Biochemist: Our target is the protein Thf1 from Parasynechococcus marenigrum, and the starting design is a 63-residue minibinder.

Target sequence: MAERHTIADSKRAFHQAFPHVIAPLYRRIADELLVELHLLSHQATFQANSLFAVGLKTVFERFTQGYRPMEHPAALLSALCSSNGFDDEQLKQAAQHCLQDAEGHSDDAFQSWLKEQSLSDGAHYSRLMAVGLLALLEASSDESDASSLRQRAVKLSVDLGLPAERVEKDLTVFSSNSERMEQAVELMQETLAADRRKKEKRLAEAAESTAG

Starting binder sequence: MTELQKAVLSFGRQFVDNGLAEDFASFAYLYFDELGVSSAEVAAALNTPEFRREFARALREAQ

Predicted complex (target, then binder):
């Protein structure tokens, strides 16, 4: 029997594939996804389906906002995937295709299309599937109210055979964390803009003194 | 306190006042990197007894 790939093996592979310092702001999401993907890779009934792919893309993009240098996020996601035996390019393509298809469906067609993705056939549940479902509903719907979309996602999850209580809890946590991240990014940007205006005023005043 | 410690505390107070105290330190590194301040300099400022005392006071005042 082959030895199982341990979390230590995943961490080693990850650091080899992404040999860069991760800023403190992004370490949490990187660490969480590394462990999460590791655990999923060991679940015999887990399937890296379209909901999972969309969810992974959505969570990663939401919590790597502002990442520098800008070319590192793609390499970071690739390393998180490859270190745990996931094909990041295949998942990226599945997510992009799935989101594009969702835009073209009415509510009834959307539900039927989702059932064709084989999402309810005994696959191990991941909170990333819940986020993926929400993102697809957002892409397919004119509805802009986040609470309404979450309620629709929970209702639809019953029809898909997903654990609705888990989905509701996971989406509530995701929405709260996403809102907090957005607020913090906005506050930092406003503070930076204010400091930049203050610095420009000081430089202008210094230039006037020197010119005088 | 040094001018950098004062700047880091001022940034932190903004986060505390907005209910984002847990996010402060992580964002400080990004914010000050944009202003040309190294991670080592920011870490040094964060790890002083003077800063910790003032930040703890800011947390208590926000409650």
């Amino acid at each position: 029997m082959a030895e199982r790939h341990t979390i230590a093996d995943s961490k080693r592979a990850f650091h080899q594939a992404f040999p860069h310092v991760i800023a403190p702001l992004y370490r949490r999401i990187a660490d969480e996804l590394l462990v999460e993907l590791h655990l999923l890779s060991h679940q015999a009934t887990f399937q890296a389906n379209s909901l999972f792919a969309v969810g992974l893309k959505t969570v990663f993009e939401r919590f790597t906002q502002g990442y520098r240098p800008m070319e590192h996020p793609a390499a970071l996601l690739s390393a998180l995937c490859s270190s745990n035996g996931f094909d990041d390019e295949q998942l990226k393509q599945a997510a992009q295709h799935c989101l594009q298809d969702a835009e073209g469906h009415s509510d009834d067609a959307f539900q039927s299309w989702l059932k064709e993705q084989s999402l309810s056939d005994g696959a191990h549940y991941s909170r990333l599937m819940a986020v993926g479902l929400l993102a697809l509903l957002e892409a397919s719907s004119d509805e802009s109210d986040a609470s309404s979309l979450r309620q629709r996602a929970v209702k639809l999850s019953v029809d898909l055979g997903l654990p609705a209580e888990r989905v509701e809890k996971d989406l509530t946590v995701f929405s709260s964390n996403s809102e907090r991240m957005e607020q913090a990014v906005e506050l930092m940007q406003e503070t930076l803009a204010a400091d930049r205006r203050k610095k420009e005023k000081r430089l202008a005043e210094a230039a006037e003194s020197t010119a005088g | 306190m040094t001018e950098l410690q004062k700047a880091v505390l001022s940034f932190g107070r903004q986060f505390v006042d907005n209910g984002l105290a847990e996010d402060f330190a992580s964002f400080a590194y990004l914010y000050f990197d944009e202003l040309g301040v190294s991670s080592a300099e920011v870490a040094a400022a964060l790890n002083t007894p003077e800063f910790r005392r003032e930040f703890a006071r800011a947390l208590r005042e926000a409650q």

How does the binder sit?

Structural biologist: Its first two helices lie against a helical stretch of the target from R180 to D195. Binder F11, F15, N18, L20, L30, Y31 and L35 cover a mostly nonpolar strip including target A184, L187, M188 and L192. Binder F27 reaches from that strip to target L25, while binder S26 and Y29 touch target P24. At the ends, binder D23 and E34 form salt bridges with target R180 and R68, respectively. All the structures and effects here come from computed models assessed at the interface, not from measurements.

Biochemist: Let's compare each mutant with the best design so far, the template. What does S10E+S26D+F27H do?

Structural biologist: It is predicted to diminish binding greatly. In the template, binder S10 has no stable contact, S26 touches target P24 and L25, and F27 nestles among target L25, M181, A184, V185 and M188. The mutant cannot be placed reliably. A polar histidine in that greasy patch is a plausible cause, but this mutant does not separate the edits.

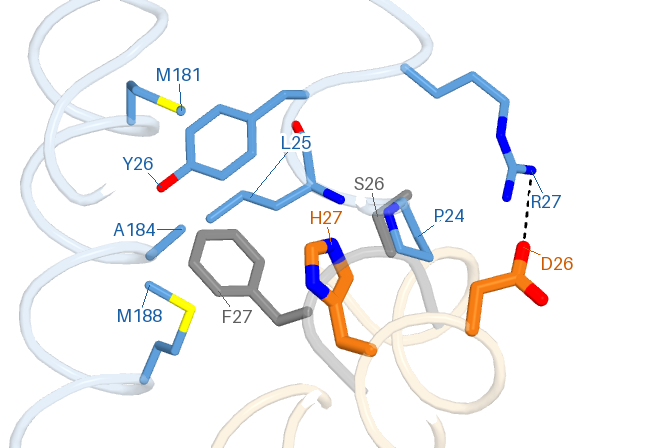
Binder edits F27H and S26D near target P24, L25, M181, A184 and M188, with old side chains gray, new ones orange and target residues blue. Throughout, dashed lines are the polar contacts of just the one model drawn; the description keeps to bonds found in a majority of the models.

Biochemist: What about N18R+F27T?

Structural biologist: Predicted binding is essentially unchanged, so the template stays. Binder R18 still lies against target L187 and adds a salt bridge to E190. The small T27 keeps only target M188 from the phenylalanine's patch. A gain may offset a loss, or both edits may matter little.

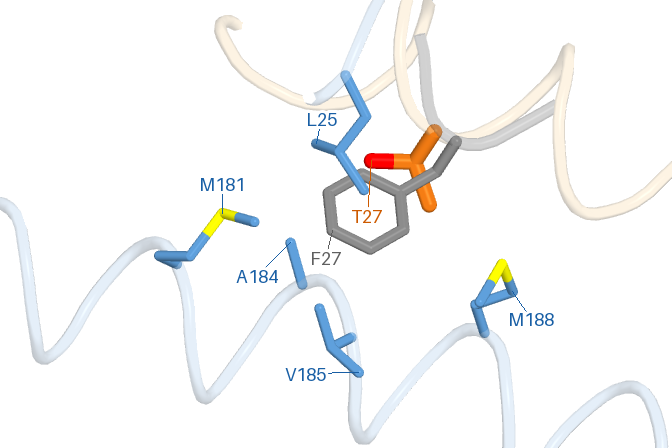
Binder edit F27T with target L25, M181, A184, V185 and M188.

Biochemist: And Q5L?

Structural biologist: It makes no appreciable difference to predicted binding and is not kept. Neither glutamine nor leucine at this spot in the binder's first helix holds a contact with the target, though a few contacts shift elsewhere.

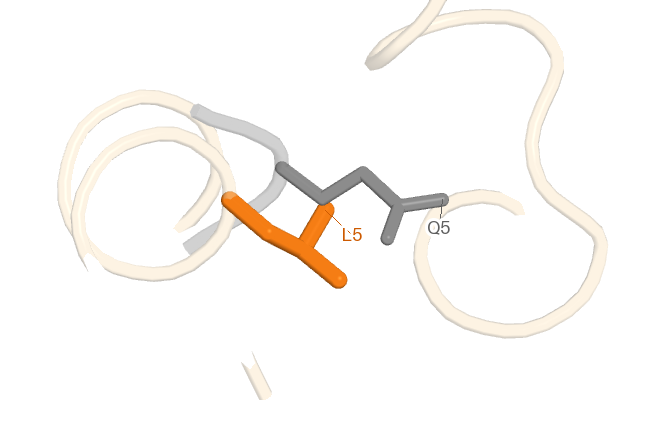
Binder edit Q5L, with no target residue close enough to draw.

Biochemist: How does F15M+S26M+E34S fare?

Structural biologist: This mutant is predicted to diminish binding sharply. The edits remove the binder's F15 ring from target A184 and L187, enlarge the side chain beside target P24 and L25, and take away the charge that pairs with target R68. No dependable pose emerges, and any of those changes could contribute.

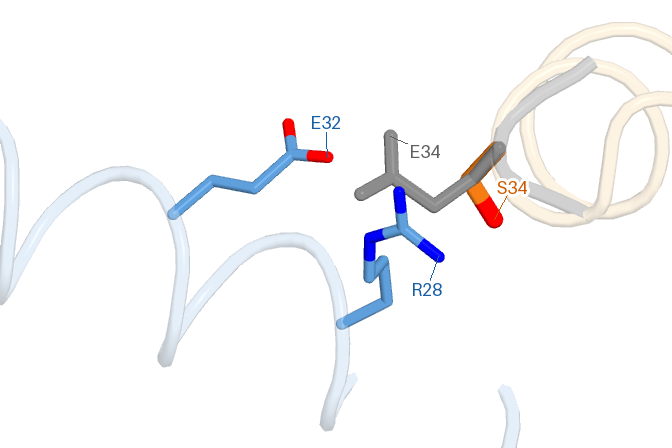
Binder edit E34S with target R28 and E32, the old binder overlaid on the new pose.

Biochemist: What happens with L20Y?

Structural biologist: On its own, it is predicted to diminish binding severely. Binder L20, at the start of the second helix, rests on target Q183 and A184. With tyrosine there, the binder's placement becomes uncertain. My inference is that the space suits leucine but cannot take a larger ring with a hydroxyl.

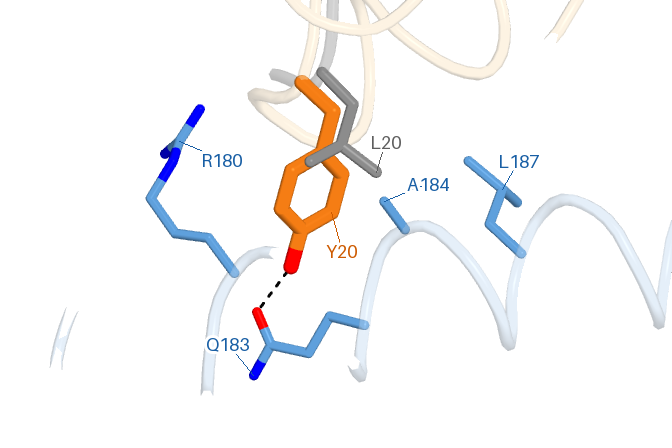
Binder edit L20Y with target R180, Q183, A184 and L187.

Biochemist: And F27H by itself?

Structural biologist: That too is predicted to diminish binding greatly, so histidine alone could account for the result of S10E+S26D+F27H. Phenylalanine's packing around target L25, M181 and M188 gives way to an unsettled model. Histidine's ring nitrogens need hydrogen-bond partners, which these nonpolar side chains probably cannot supply.

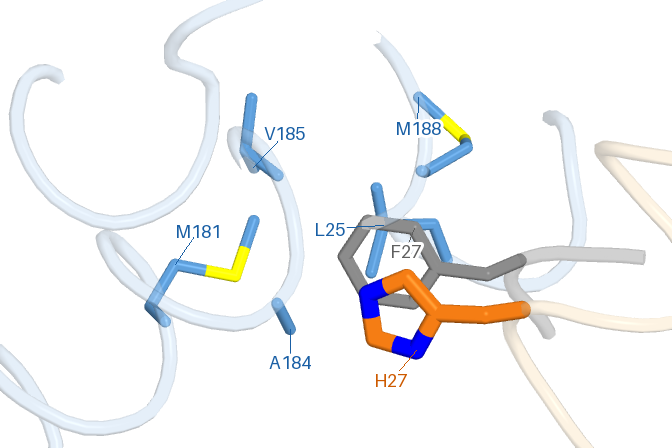
Binder edit F27H with target L25, M181, A184, V185 and M188.

Biochemist: What does F27R+Y31L give?

Structural biologist: The pair is predicted to diminish binding. Binder Y31 lies across target M188, T191 and L192 and hydrogen-bonds to D195, a bond leucine's side chain cannot make. Arginine meanwhile brings a charge to the nonpolar patch. Both are plausible costs, but the new pose is too uncertain to interpret.

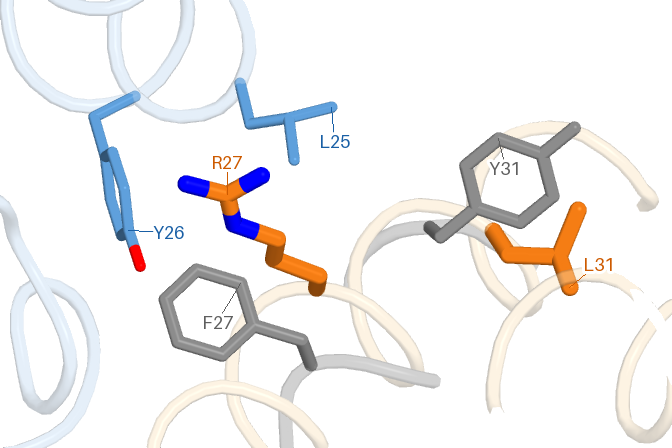
Binder edits F27R and Y31L with target L25 and Y26, the old binder overlaid on the new pose.

Biochemist: How about N18I?

Structural biologist: It is predicted to diminish binding. Isoleucine touches target L187 just as asparagine does, so the local contact doesn't explain it. Elsewhere, despite some new packing, binder F11 loses target T191 and binder E34 loses its salt bridge to target R68, which may be the cost.

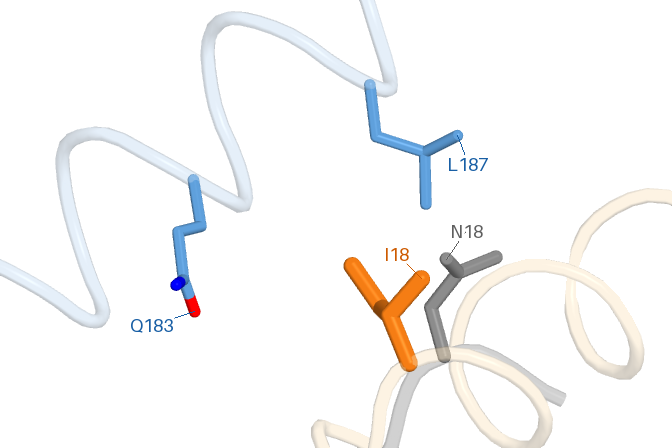
Binder edit N18I with target Q183 and L187.

Biochemist: And F15I+E34F?

Structural biologist: Together they are predicted to diminish binding by a wide margin. A shorter, branched side chain replaces the ring on target A184 and L187, and phenylalanine cannot form a salt bridge with target R68. The model finds no convincing arrangement. As in F15M+S26M+E34S, binder positions 15 and 34 change together, so their contributions remain entangled.

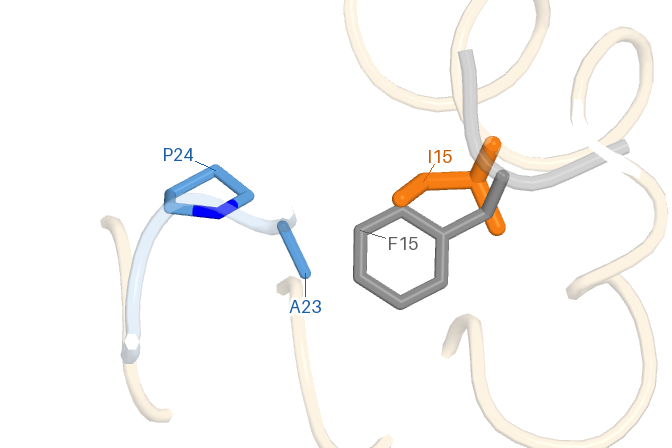
Binder edit F15I with target A23 and P24, the old binder overlaid on the new pose.

Biochemist: What about N18R+F27E?

Structural biologist: It is predicted to diminish binding heavily, and it leaves no trustworthy pose. Since N18R+F27T is neutral, the comparison points to the glutamate. Burying its charge against target L25, M181 and M188 would probably cost much more than putting a small, uncharged threonine there.

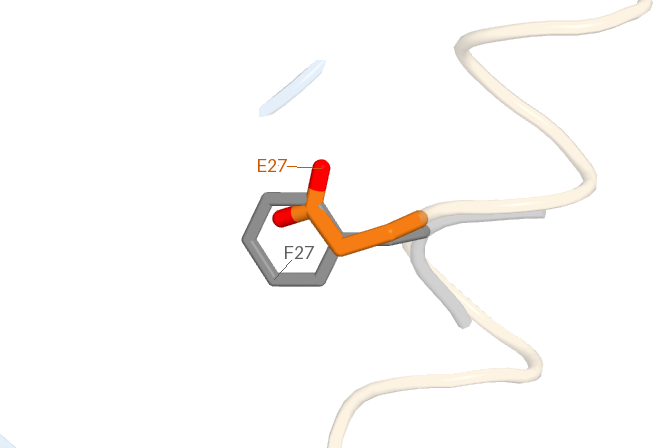
Binder edit F27E, the old binder overlaid on the new pose, with no target residue close enough to draw.

Biochemist: What comes of A43E+A45V?

Structural biologist: Predicted binding stays about level, and the template is unchanged. Both positions are in the binder's third helix and make no lasting contact with the target before or after.

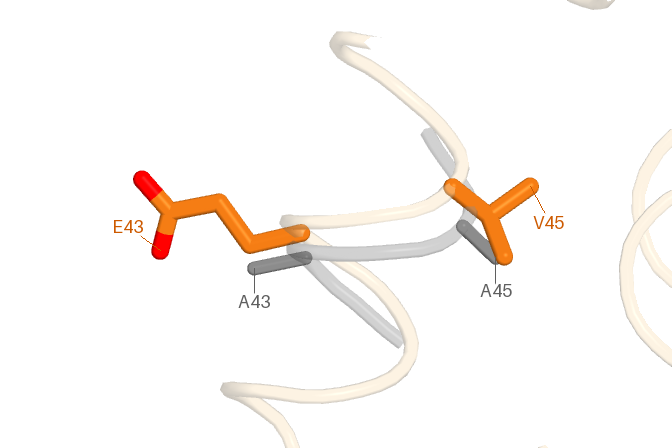
Binder edits A43E and A45V, with no target residue close enough to draw.

Biochemist: And Q14K+F27T?

Structural biologist: This mutant is predicted to boost binding greatly, and it becomes the template. In the binder's first helix, Q14 only grazes target L187 and T191, whereas K14 settles against T191, perhaps through its long hydrocarbon stem. Binder T27 again keeps only target M188, and binder L30 gains target Y26. Because N18R+F27T is neutral, I suspect the lysine matters, but neither edit appears alone, and the contacts do not fully explain so large a gain.

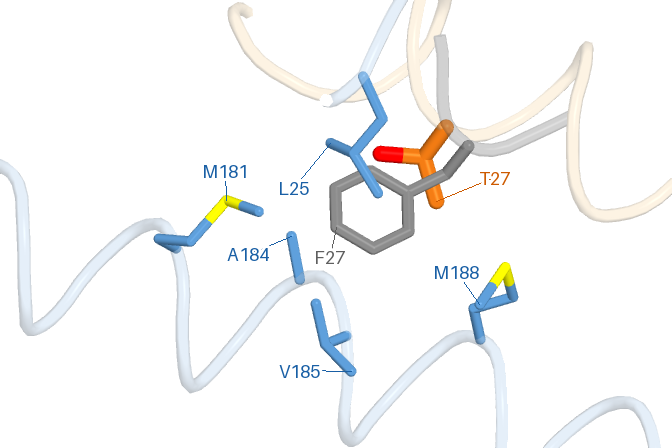
Binder edit F27T with target L25, M181, A184, V185 and M188.

Biochemist: On that template, what does S26W+L30P+E34Q do?

Structural biologist: It is predicted to diminish binding steeply. Binder S26 touches just target P24, while W26 spreads over target L25, Q65, M181, A184 and V185. But binder T27 loses target M188, binder P30 trades target Y26 for G66, and binder Q34 lacks the salt bridge that E34 makes in this template with target R196. Proline may also distort the second helix. Extensive packing by one side chain need not improve the whole interface.

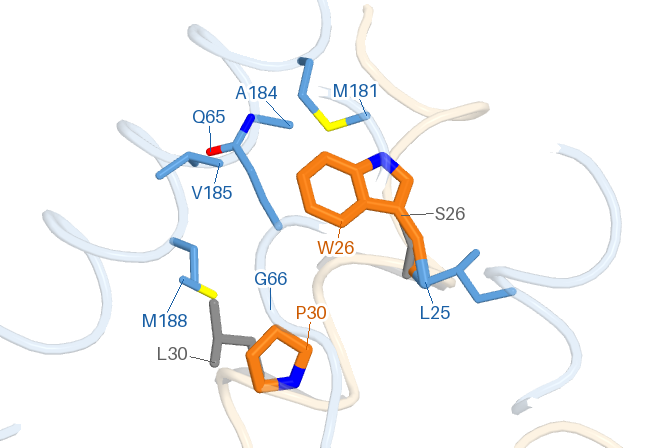
Binder edits S26W and L30P with target L25, Q65, G66, M181, A184, V185 and M188, the old binder overlaid on the new pose.

Biochemist: And S26D by itself?

Structural biologist: It is predicted to boost binding and joins the template. Aspartate keeps target P24 and adds L25, so a modest increase in size may suit this edge. The same edit is part of S10E+S26D+F27H, where the histidine may have masked any benefit.

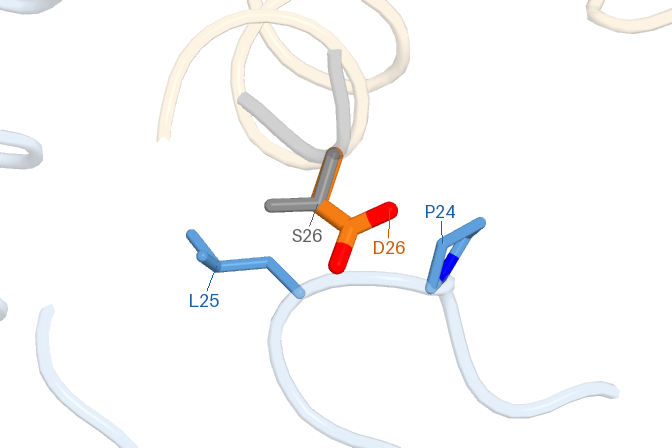
Binder edit S26D with target P24 and L25.

Biochemist: How does N18R+D23E+A43K fare?

Structural biologist: It is predicted to boost binding slightly, and all three edits are kept. Binder E23 preserves the salt bridge with target R180 and, being longer, also rests against R180 and A184. Binder R18 stays on target L187, here without the bridge to E190, and binder K43 has no stable contact. Nearby, binder G19 gains a backbone hydrogen bond to target R180, while binder E22 loses its salt bridge to it. No single edit can take the credit.

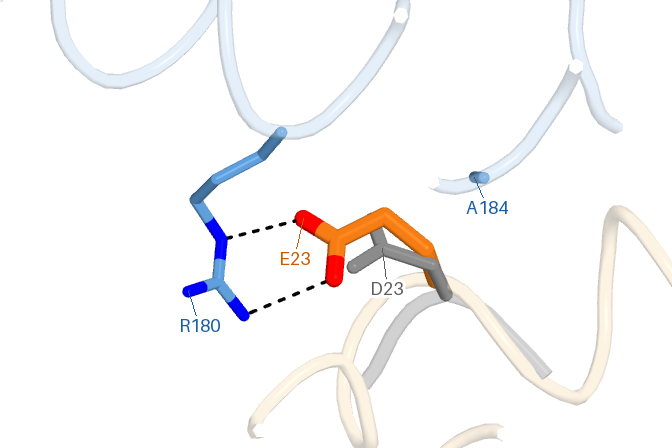
Binder edit D23E with target R180 and A184.

Biochemist: Which design ranks highest overall?

Structural biologist: The one carrying Q14K+N18R+D23E+S26D+F27T+A43K. Relative to the start, that combination is predicted to boost binding greatly, and its interface is modelled with confidence.

Final binder sequence: MTELQKAVLSFGRKFVDRGLAEEFADTAYLYFDELGVSSAEVKAALNTPEFRREFARALREAQ

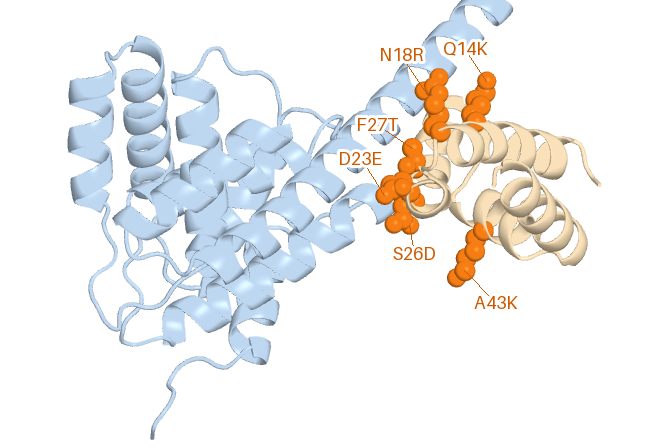
The whole final complex, with the target pale blue, the binder pale orange and side chains that differ from the start as orange spheres.

Biochemist: So what does this target want from a binder?

Structural biologist: The predictions favor nonpolar cover along the target helix from Q183 to L192, supplied by binder F11, F15, L20, L30, Y31 and L35, with the long side chains of K14 and R18 alongside. Around that core they favor polar partners: an acid at binder 23 for target R180, a glutamate at binder 34 for target R68, and binder Y31 hydrogen-bonding to target D195. Several of these rest on contacts or combined edits rather than isolated comparisons. Aspartate is preferred to serine at binder 26, beside target P24 and L25, and binder 27 accepts phenylalanine or threonine against target M188.

On the binder, they disfavor histidine or glutamate at 27, and possibly arginine, along with tyrosine at 20 and isoleucine at 18. Replacing F15 and E34 together also fares poorly, as does the combination that puts tryptophan and proline into the second helix. Edits away from the interface, at 5, 43 and 45, appear to do little for predicted binding.